# Swapping residues in a nanobody against a BolA-like protein

The target was a BolA-like protein from the fungal family Kickxellaceae.

Target sequence: MVTADEIESLIQTNIGDIHKIQIEDVSGGCGSMFNVMIVSDKFKGLMRLKQHKLVHQALGDKMKELHALTLKLYTEEQYQKTVSESAEAADKSQ

Starting nanobody: EVQLVESGGGLVQAGESLRLSCAASGSLAGARMVGWYRQPPGKQREGVAAIVRDRTINYAESVKGRFAISKANAKNTVYLQMNSLRPEDTAVYYCKVRRGFEYYWGQGTQVTVSS

Predicted complex (target, then binder):
């Protein structure tokens, strides 16, 4: 069983420059399926496959205990664009 | 807002020990994460150690068994005990704290390990 705290500690240690991280256990608390969103400029200039590989390497042996890992990875600039788009969409809805 | 001030850095010889301190201007009891990071000369900042929710501790592979992170809530201070120092441990060391979804960094303290 993997905990969200273990995932965060590994990412904070092995990737480092984390602007934002959100971790959700979607296995009903069983610790086998997670949604993870990470904002870091460590992803800058990397293709998506390499960005995912960086996260898999950061998690190390814990990857073998996971049934599913869904990643949303952003640079700080990319994340700010999602924030702006969400604010614009909410404004139009009201 | 939390202000963080690192201290305890300096020049030491290989094999010696140092203890770094990170004094926080606010309570660390509610901190989601506390950690130490370092920036070696000419390299990107890298993680050293982190404590999440006062329970889960992780160390970079290069420092396991030599460094120990701890947090003293009564003193609002995070520590890094660094034993068996090596020249490759030379870096500016930074303290980082997460409260909620906000991150706070200190200004850094220089550690130089000579051979």
């Amino acid at each position: 069983m993997v905990t969200a705290d273990e995932i965060e500690s590994l990412i904070q240690t092995n990737i480092g420059d984390i602007h934002k991280i959100q971790i959700e256990d979607v296995s009903g608390g069983c610790g086998s399926m997670f949604n993870v969103m990470i904002v870091s400029d460590k992803f800058k200039g990397l293709m998506r496959l390499k960005q995912h590989k960086l996260v898999h390497q950061a998690l190390g042996d814990k990857m073998k205990e996971l049934h599913a890992l869904t990643l949303k990875l952003y640079t700080e600039e990319q994340y700010q664009k999602t924030v702006s788009e969400s604010a614009e969409a909410a404004d139009k809805s009201q | 807002e939390v202000q963080l001030v690192e201290s305890g850095g300096g020049l030491v010889q290989a094999g010696e020990s140092l203890r770094l301190s990170c004094a926080a201007s606010g309570s660390l009891a509610g901190a989601r994460m506390v950690g130490w990071y370092r920036q070696p000369p000419g390299k990107q900042r890298e993680g050293v150690a982190a404590i999440v929710r006062d329970r889960t501790i992780n160390y970079a592979e290069s420092v396991k068994g030599r460094f120990a992170i701890s947090k003293a809530n009564a003193k609002n201070t995070v520590y890094l005990q660094m034993n068996s120092l090596r020249p490759e441990d030379t870096a500016v060391y930074y303290c980082k704290v997460r409260r909620g979804f906000e991150y706070y960094w200190g200004q850094g303290t220089q550690v130089t390990v000579s051979s």

The site on the target ran along an acidic helix (Asp5 to Thr13), through a loop (Gly16 to Ile18) and onto a strand (His19 to Gln22), with Lys42 nearby. Residues are numbered sequentially along each chain, not by an antibody scheme.

All structures and outcomes here were computed, with binding judged at the predicted interface rather than measured. Every swap was in the nanobody, and each mutant was compared with its parent, the best design up to that point.

## V52H, R55Y and N58V

In CDR2, Val52 lay against the target's Asp5, Glu8 and Ser9, Arg55 grazed Asp5, and Asn58 rested on Ser9, Leu10 and Thr13. Introduced together, V52H, R55Y and N58V were a large setback for predicted binding. The mutant could not be placed reliably on the target. Histidine may have crowded the helix, but no swap was tested alone.

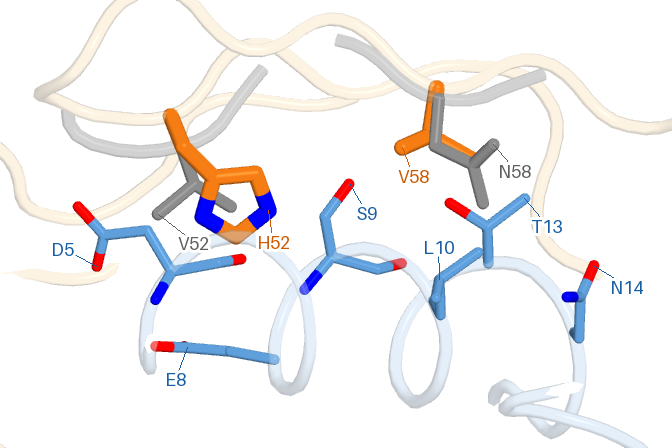
V52H and N58V near the target's Asp5, Glu8, Ser9 and Thr13, with old side chains gray, new ones orange and target residues blue. Dashes in these pictures mark polar contacts in a single prediction; the text goes by what most predictions agree on, which may be fewer bonds.

## E102T

Glu102, in CDR3, had no lasting contact with the target. For E102T, the computed call was no real difference. Threonine found no partner either, and the parent was kept.

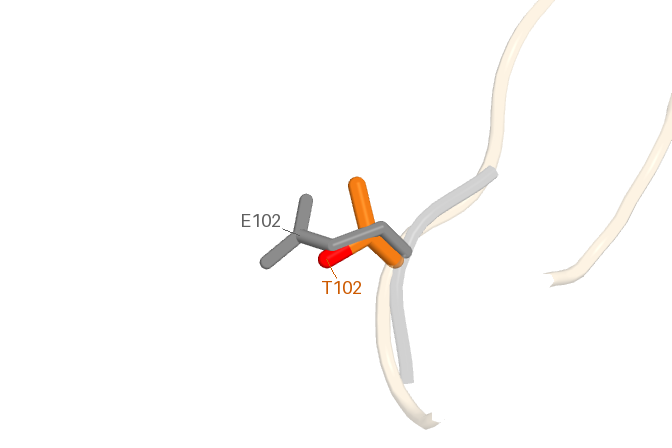
E102T, with no target residue close enough to draw.

## Y103A

Tyr103, in CDR3, hydrogen-bonded to the target's Gln12 and leaned on His19. Modelled with the target, the Y103A mutant seemed a far weaker binder. Its position became uncertain. Alanine lacks both ring and hydroxyl, on which this parent apparently relied.

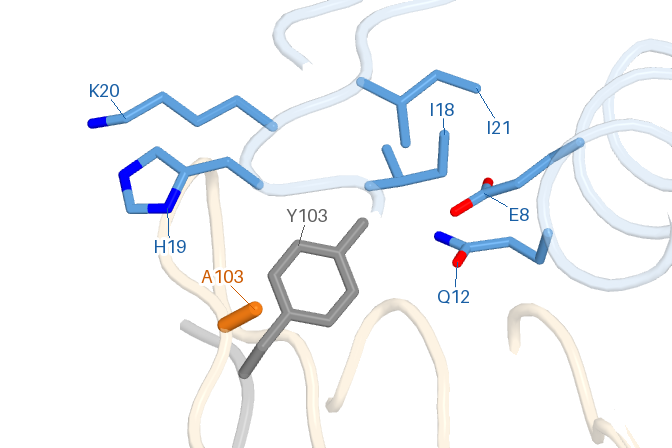
Y103A beside the target's Gln12 and His19.

## R53S, N58Q and R98S

Arg53 in CDR2 and Arg98 in CDR3 formed salt bridges with the target's Asp5 and Glu8, respectively, while Asn58 lay along the same helix. Binding was predicted for R53S, N58Q and R98S together, and suffered badly. No dependable complex emerged. Removing two positive charges opposite an acidic surface may have contributed, as may the longer glutamine.

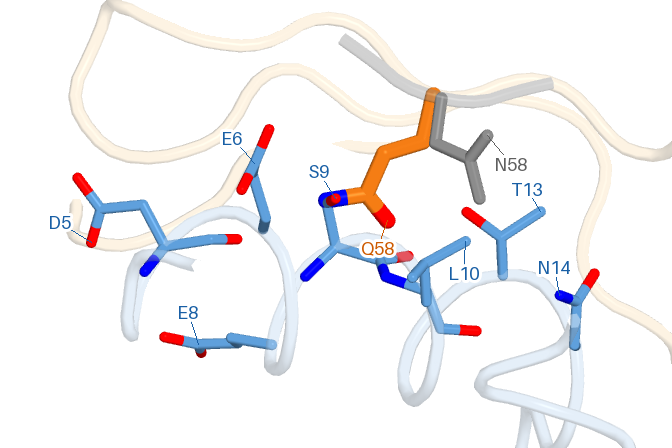
N58Q, overlaid on the parent's pose, near the target's Ser9, Leu10 and Thr13.

## R32N, T56R and R98L

Arg32, in CDR1, paired with the target's Asp5 and Glu8, Thr56 in CDR2 touched Asp5 and Glu6, and Arg98 paired with Glu8. In this binder, R32N, T56R and R98L were a major predicted setback. With no trustworthy model to inspect, one can only infer that the new arginine did not make up for those removed.

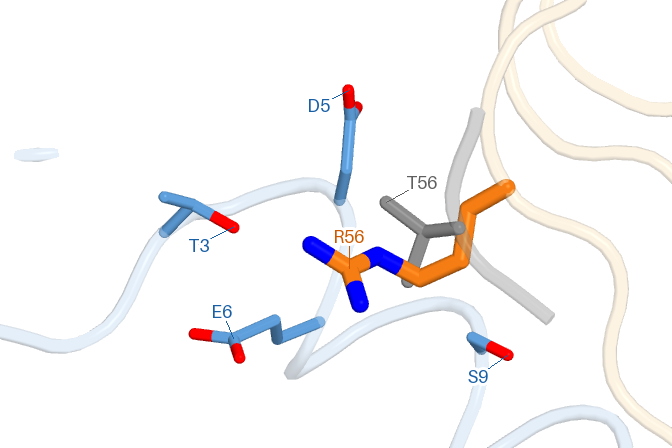
T56R near the target's Asp5, Glu6 and Ser9.

## R53N

Arg53 lay against the target's Asp5 and formed a salt bridge with it. For R53N, the predicted call was better. Asparagine stayed against Asp5 and hydrogen-bonded to it. A short amide may satisfy that carboxylate without having to pin down a long, flexible side chain. This mutant became the parent.

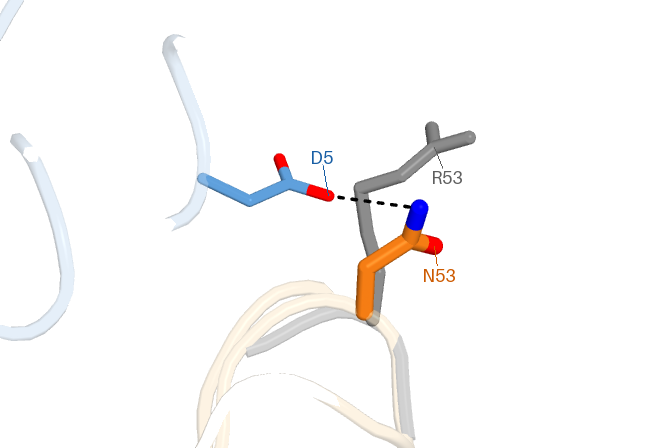
R53N beside the target's Asp5.

## Y103A with Asn53 in place

Tyr103 still contacted the target's Gln12 and His19. Modelled on the new parent, Y103A seemed a much weaker binder. The placement was again unreliable, so Asn53 apparently could not compensate for losing the tyrosine.

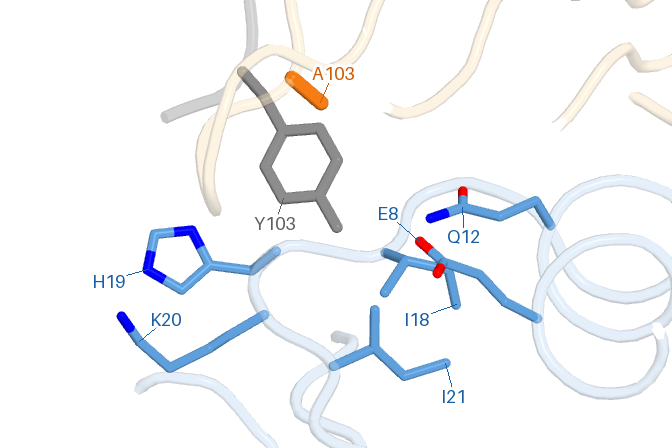
Y103A among the target's Gln12, Ile18 and His19.

## F101L, E102T and Y103A

Along CDR3, Phe101 brushed the target's Lys20, Glu102 had no steady partner, and Tyr103 met Gln12 and His19. In the calculation, F101L, E102T and Y103A together hurt binding greatly. The complex was poorly defined, as with Y103A alone on this parent, so that swap was the likeliest cause.

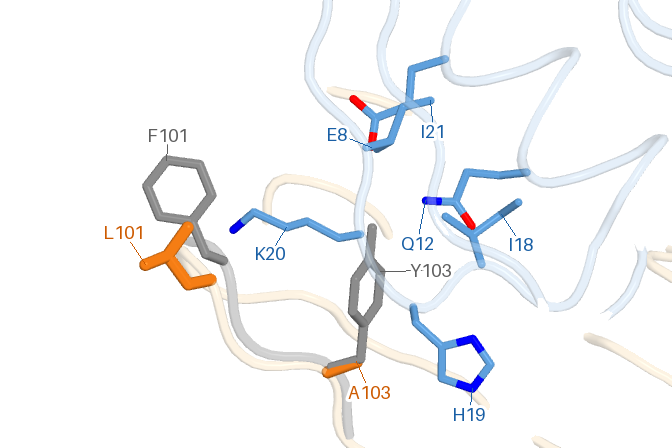
Y103A and F101L, overlaid on the parent's pose, near the target's Gln12, His19 and Lys20.

## R32E

Arg32 formed salt bridges with the target's Asp5 and Glu8. Introduced alone, R32E was a setback for predicted binding. Glutamate held no stable contact. This parent probably missed the charge pairing, which an acid cannot offer to other acids.

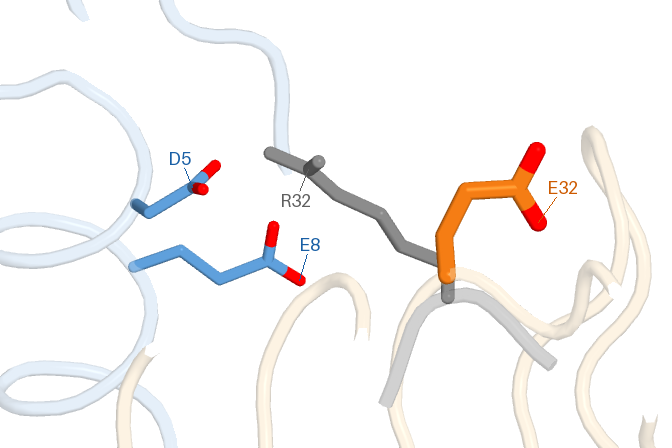
R32E opposite the target's Asp5 and Glu8.

## R32H, F101Q and Y103L

Arg32 engaged the target's Asp5 and Glu8, Phe101 skimmed Lys20, and Tyr103 reached Gln12 and His19. For R32H, F101Q and Y103L, the computed call was far worse. No clear binding geometry appeared. Histidine is usually uncharged and leucine has no side-chain hydrogen bond to offer, so both helix and strand contacts may have suffered.

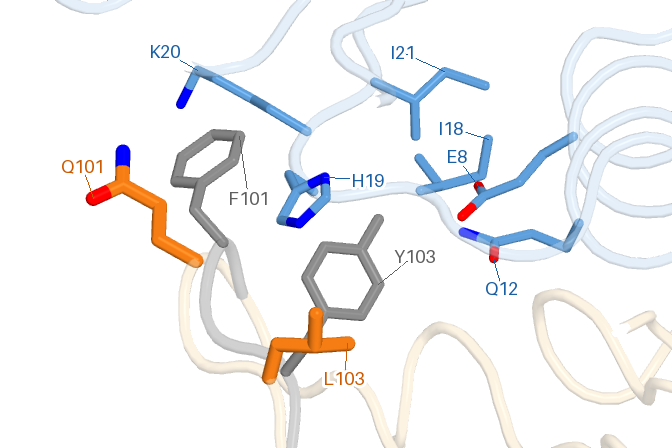
Y103L and F101Q, overlaid on the parent's pose, near the target's Gln12, His19 and Lys20.

## R32P, A50F and Y103F

Ala50, in CDR2, only just reached the target's Ser9, Gln12 and Thr13, while Arg32 and Tyr103 held their helix and strand contacts. The modelled R32P, A50F and Y103F mutant seemed a far weaker binder. Its placement was doubtful. Proline's rigidity, extra bulk at 50 and the missing hydroxyl at 103 were all possible causes.

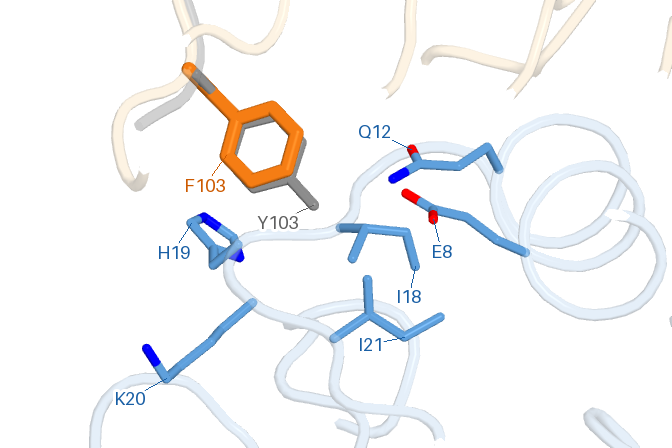
Y103F, overlaid on the parent's pose, beside the target's Gln12 and His19.

## V52T, F101V and Y103F

Val52 sat against the target's Asp5, Glu8 and Ser9, Phe101 grazed Lys20, and Tyr103 bonded to Gln12 beside His19. Binding was computed for V52T, F101V and Y103F, which hurt it severely. No reliable arrangement was found. Keeping a ring at 103 was not enough in this combination, though the other swaps could have been responsible.

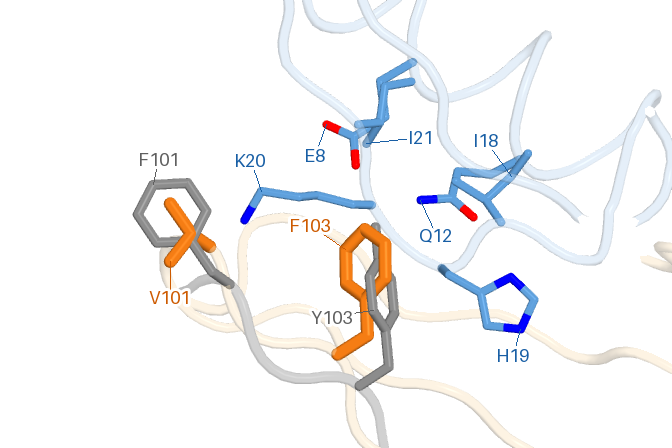
Y103F and F101V near the target's Gln12, His19 and Lys20.

## E102T with Asn53 in place

Glu102 still lacked a consistent contact with the target. Introduced into this parent, E102T was about neutral for predicted binding. Threonine also stayed unengaged, and the swap was not kept.

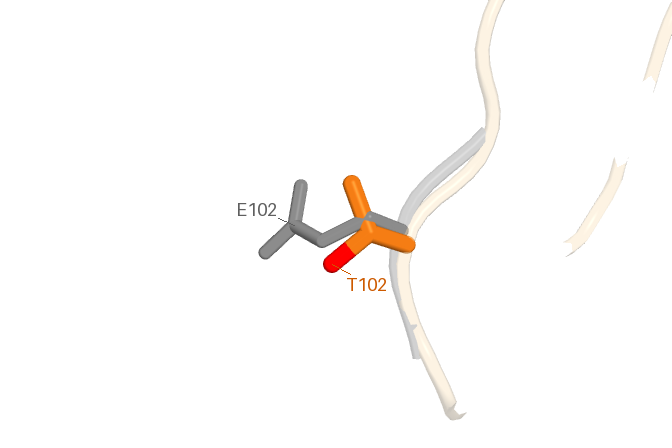
E102T, with no target residue within drawing range.

## A50V, T56V and F101L

Ala50 scarcely reached the target's Ser9, Gln12 and Thr13, Thr56 lay on Asp5 and Glu6, and Phe101 brushed Lys20. For A50V, T56V and F101L, the predicted call was far better.

Val50 now nestled against Ser9, Gln12 and Thr13, Val56 kept threonine's contacts, and Leu101 still only grazed Lys20. The binder's Asn58 also gained a hydrogen bond to the target's Thr13. Valine may have filled a small gap over the helix, since even polar residues offer carbon surface for packing, but no swap was isolated. All three were carried forward.

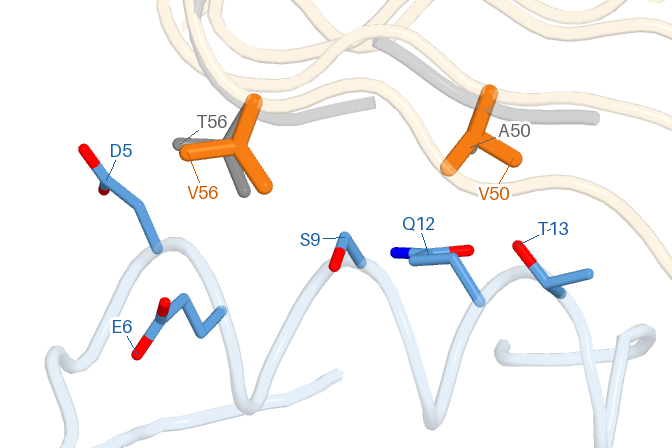
T56V and A50V along the target's Asp5, Glu6, Ser9, Gln12 and Thr13.

## R32L, R55L and Y103Q

Arg32 paired with the target's Asp5 and Glu8, Arg55 lightly touched Asp5, and Tyr103 met Gln12 and His19. Modelled in complex, the R32L, R55L and Y103Q mutant seemed a much weaker binder. The prediction was too uncertain to show contacts. Lost positive charge, the change at 103, or both may have mattered.

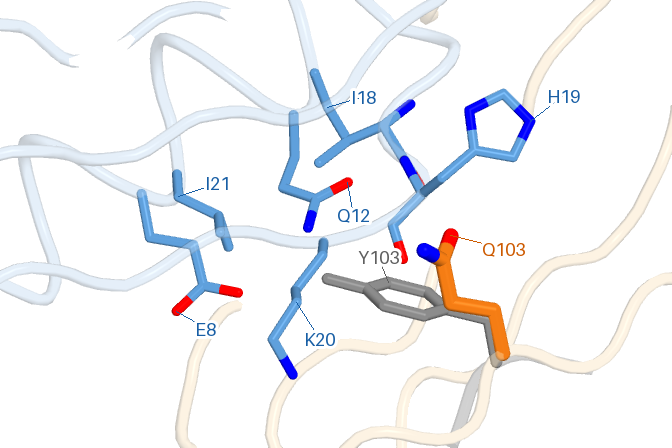
Y103Q, overlaid on the parent's pose, near the target's Gln12 and His19.

## R32D, L101F and E102T

Arg32 bridged the target's Asp5 and Glu8, Leu101 skimmed Lys20, and Glu102 was unpartnered. Together, R32D, L101F and E102T neither helped nor hurt predicted binding appreciably. Asp32 and Thr102 made no lasting contacts, and Phe101 only brushed Lys20. The contacts do not explain why losing the salt bridges cost so little, though this parent may have depended on them less. The parent was kept.

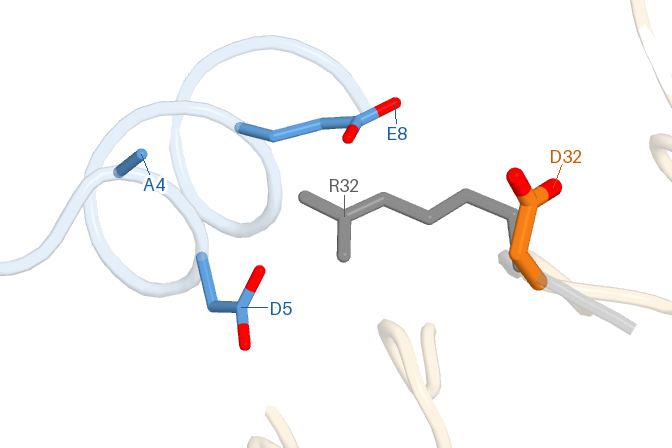
R32D near the target's Ala4, Asp5 and Glu8.

## A31V, E102T and Y103A

Ala31, in CDR1, and Glu102 had no steady contacts, while Tyr103 hydrogen-bonded to the target's Gln12 and rested on His19. Introduced together, A31V, E102T and Y103A were an improvement for predicted binding.

Val31 stayed unengaged, but Thr102 hydrogen-bonded to the target's Lys20, and Ala103 lay against His19 with a hydrogen bond between their backbones. The binder's Met33, Arg45 and Arg98 gained packing against the target's Glu8, Asp17 and Ile21, respectively. Arg32 lost its salt bridge to Glu8, and Arg45 its backbone bond to Lys42.

The smaller residue may have let CDR3 settle along the strand. Because E102T and Y103A had appeared together in a much poorer mutant, the benefit probably depended on context, perhaps Val50, Val56 or Val31. All three swaps were kept.

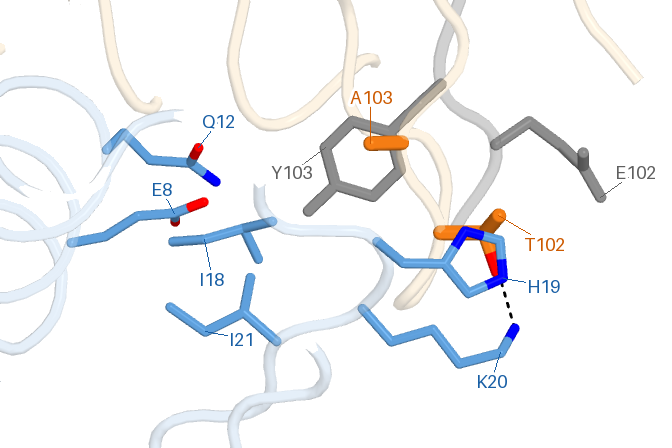
Y103A and E102T beside the target's His19, Lys20 and Ile21.

## The resulting design

This last mutant was the best overall, with a confidently modelled interface and far better predicted binding than the start. It carried A31V, A50V, R53N, T56V, F101L, E102T and Y103A.

Final nanobody: EVQLVESGGGLVQAGESLRLSCAASGSLAGVRMVGWYRQPPGKQREGVAVIVNDRVINYAESVKGRFAISKANAKNTVYLQMNSLRPEDTAVYYCKVRRGLTAYWGQGTQVTVSS

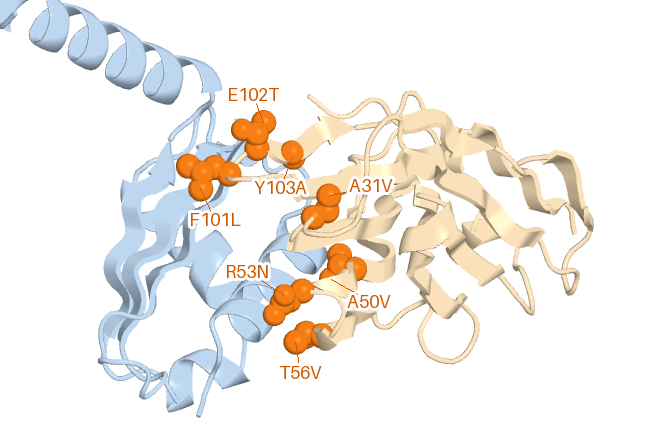
The final complex, with the target pale blue, the binder pale orange and side chains that differ from the start as orange spheres.

## What this target wants from a binder

Against the target's helix, the predictions favored compact side chains: binder valines at 50, 52 and 56, with Asn53 hydrogen-bonding to Asp5 and Asn58 to Thr13. The binder's Arg32 and Arg98 supplied positive charge for the target's Asp5 and Glu8, although Arg32 was dispensable in one combination.

The binder's Tyr37 and Lys96 hydrogen-bonded to the target's Gln12, while framework residues Arg45 and Gln44 engaged the target's Asp17 and Lys42. None of these was varied, so their importance is inferred from contacts alone.

Along the strand, the favored model paired the backbones of the binder's Leu101 and Ala103 with the target's Ile21 and His19, with Thr102 bonding to Lys20.

The predictions argued against reversing the charge at 32 alone and, less directly, against large rings at 50 or 52 or removing several helix-facing arginines at once. They favored keeping Tyr103 except in the final combination, where the CDR3 backbone engaged the strand.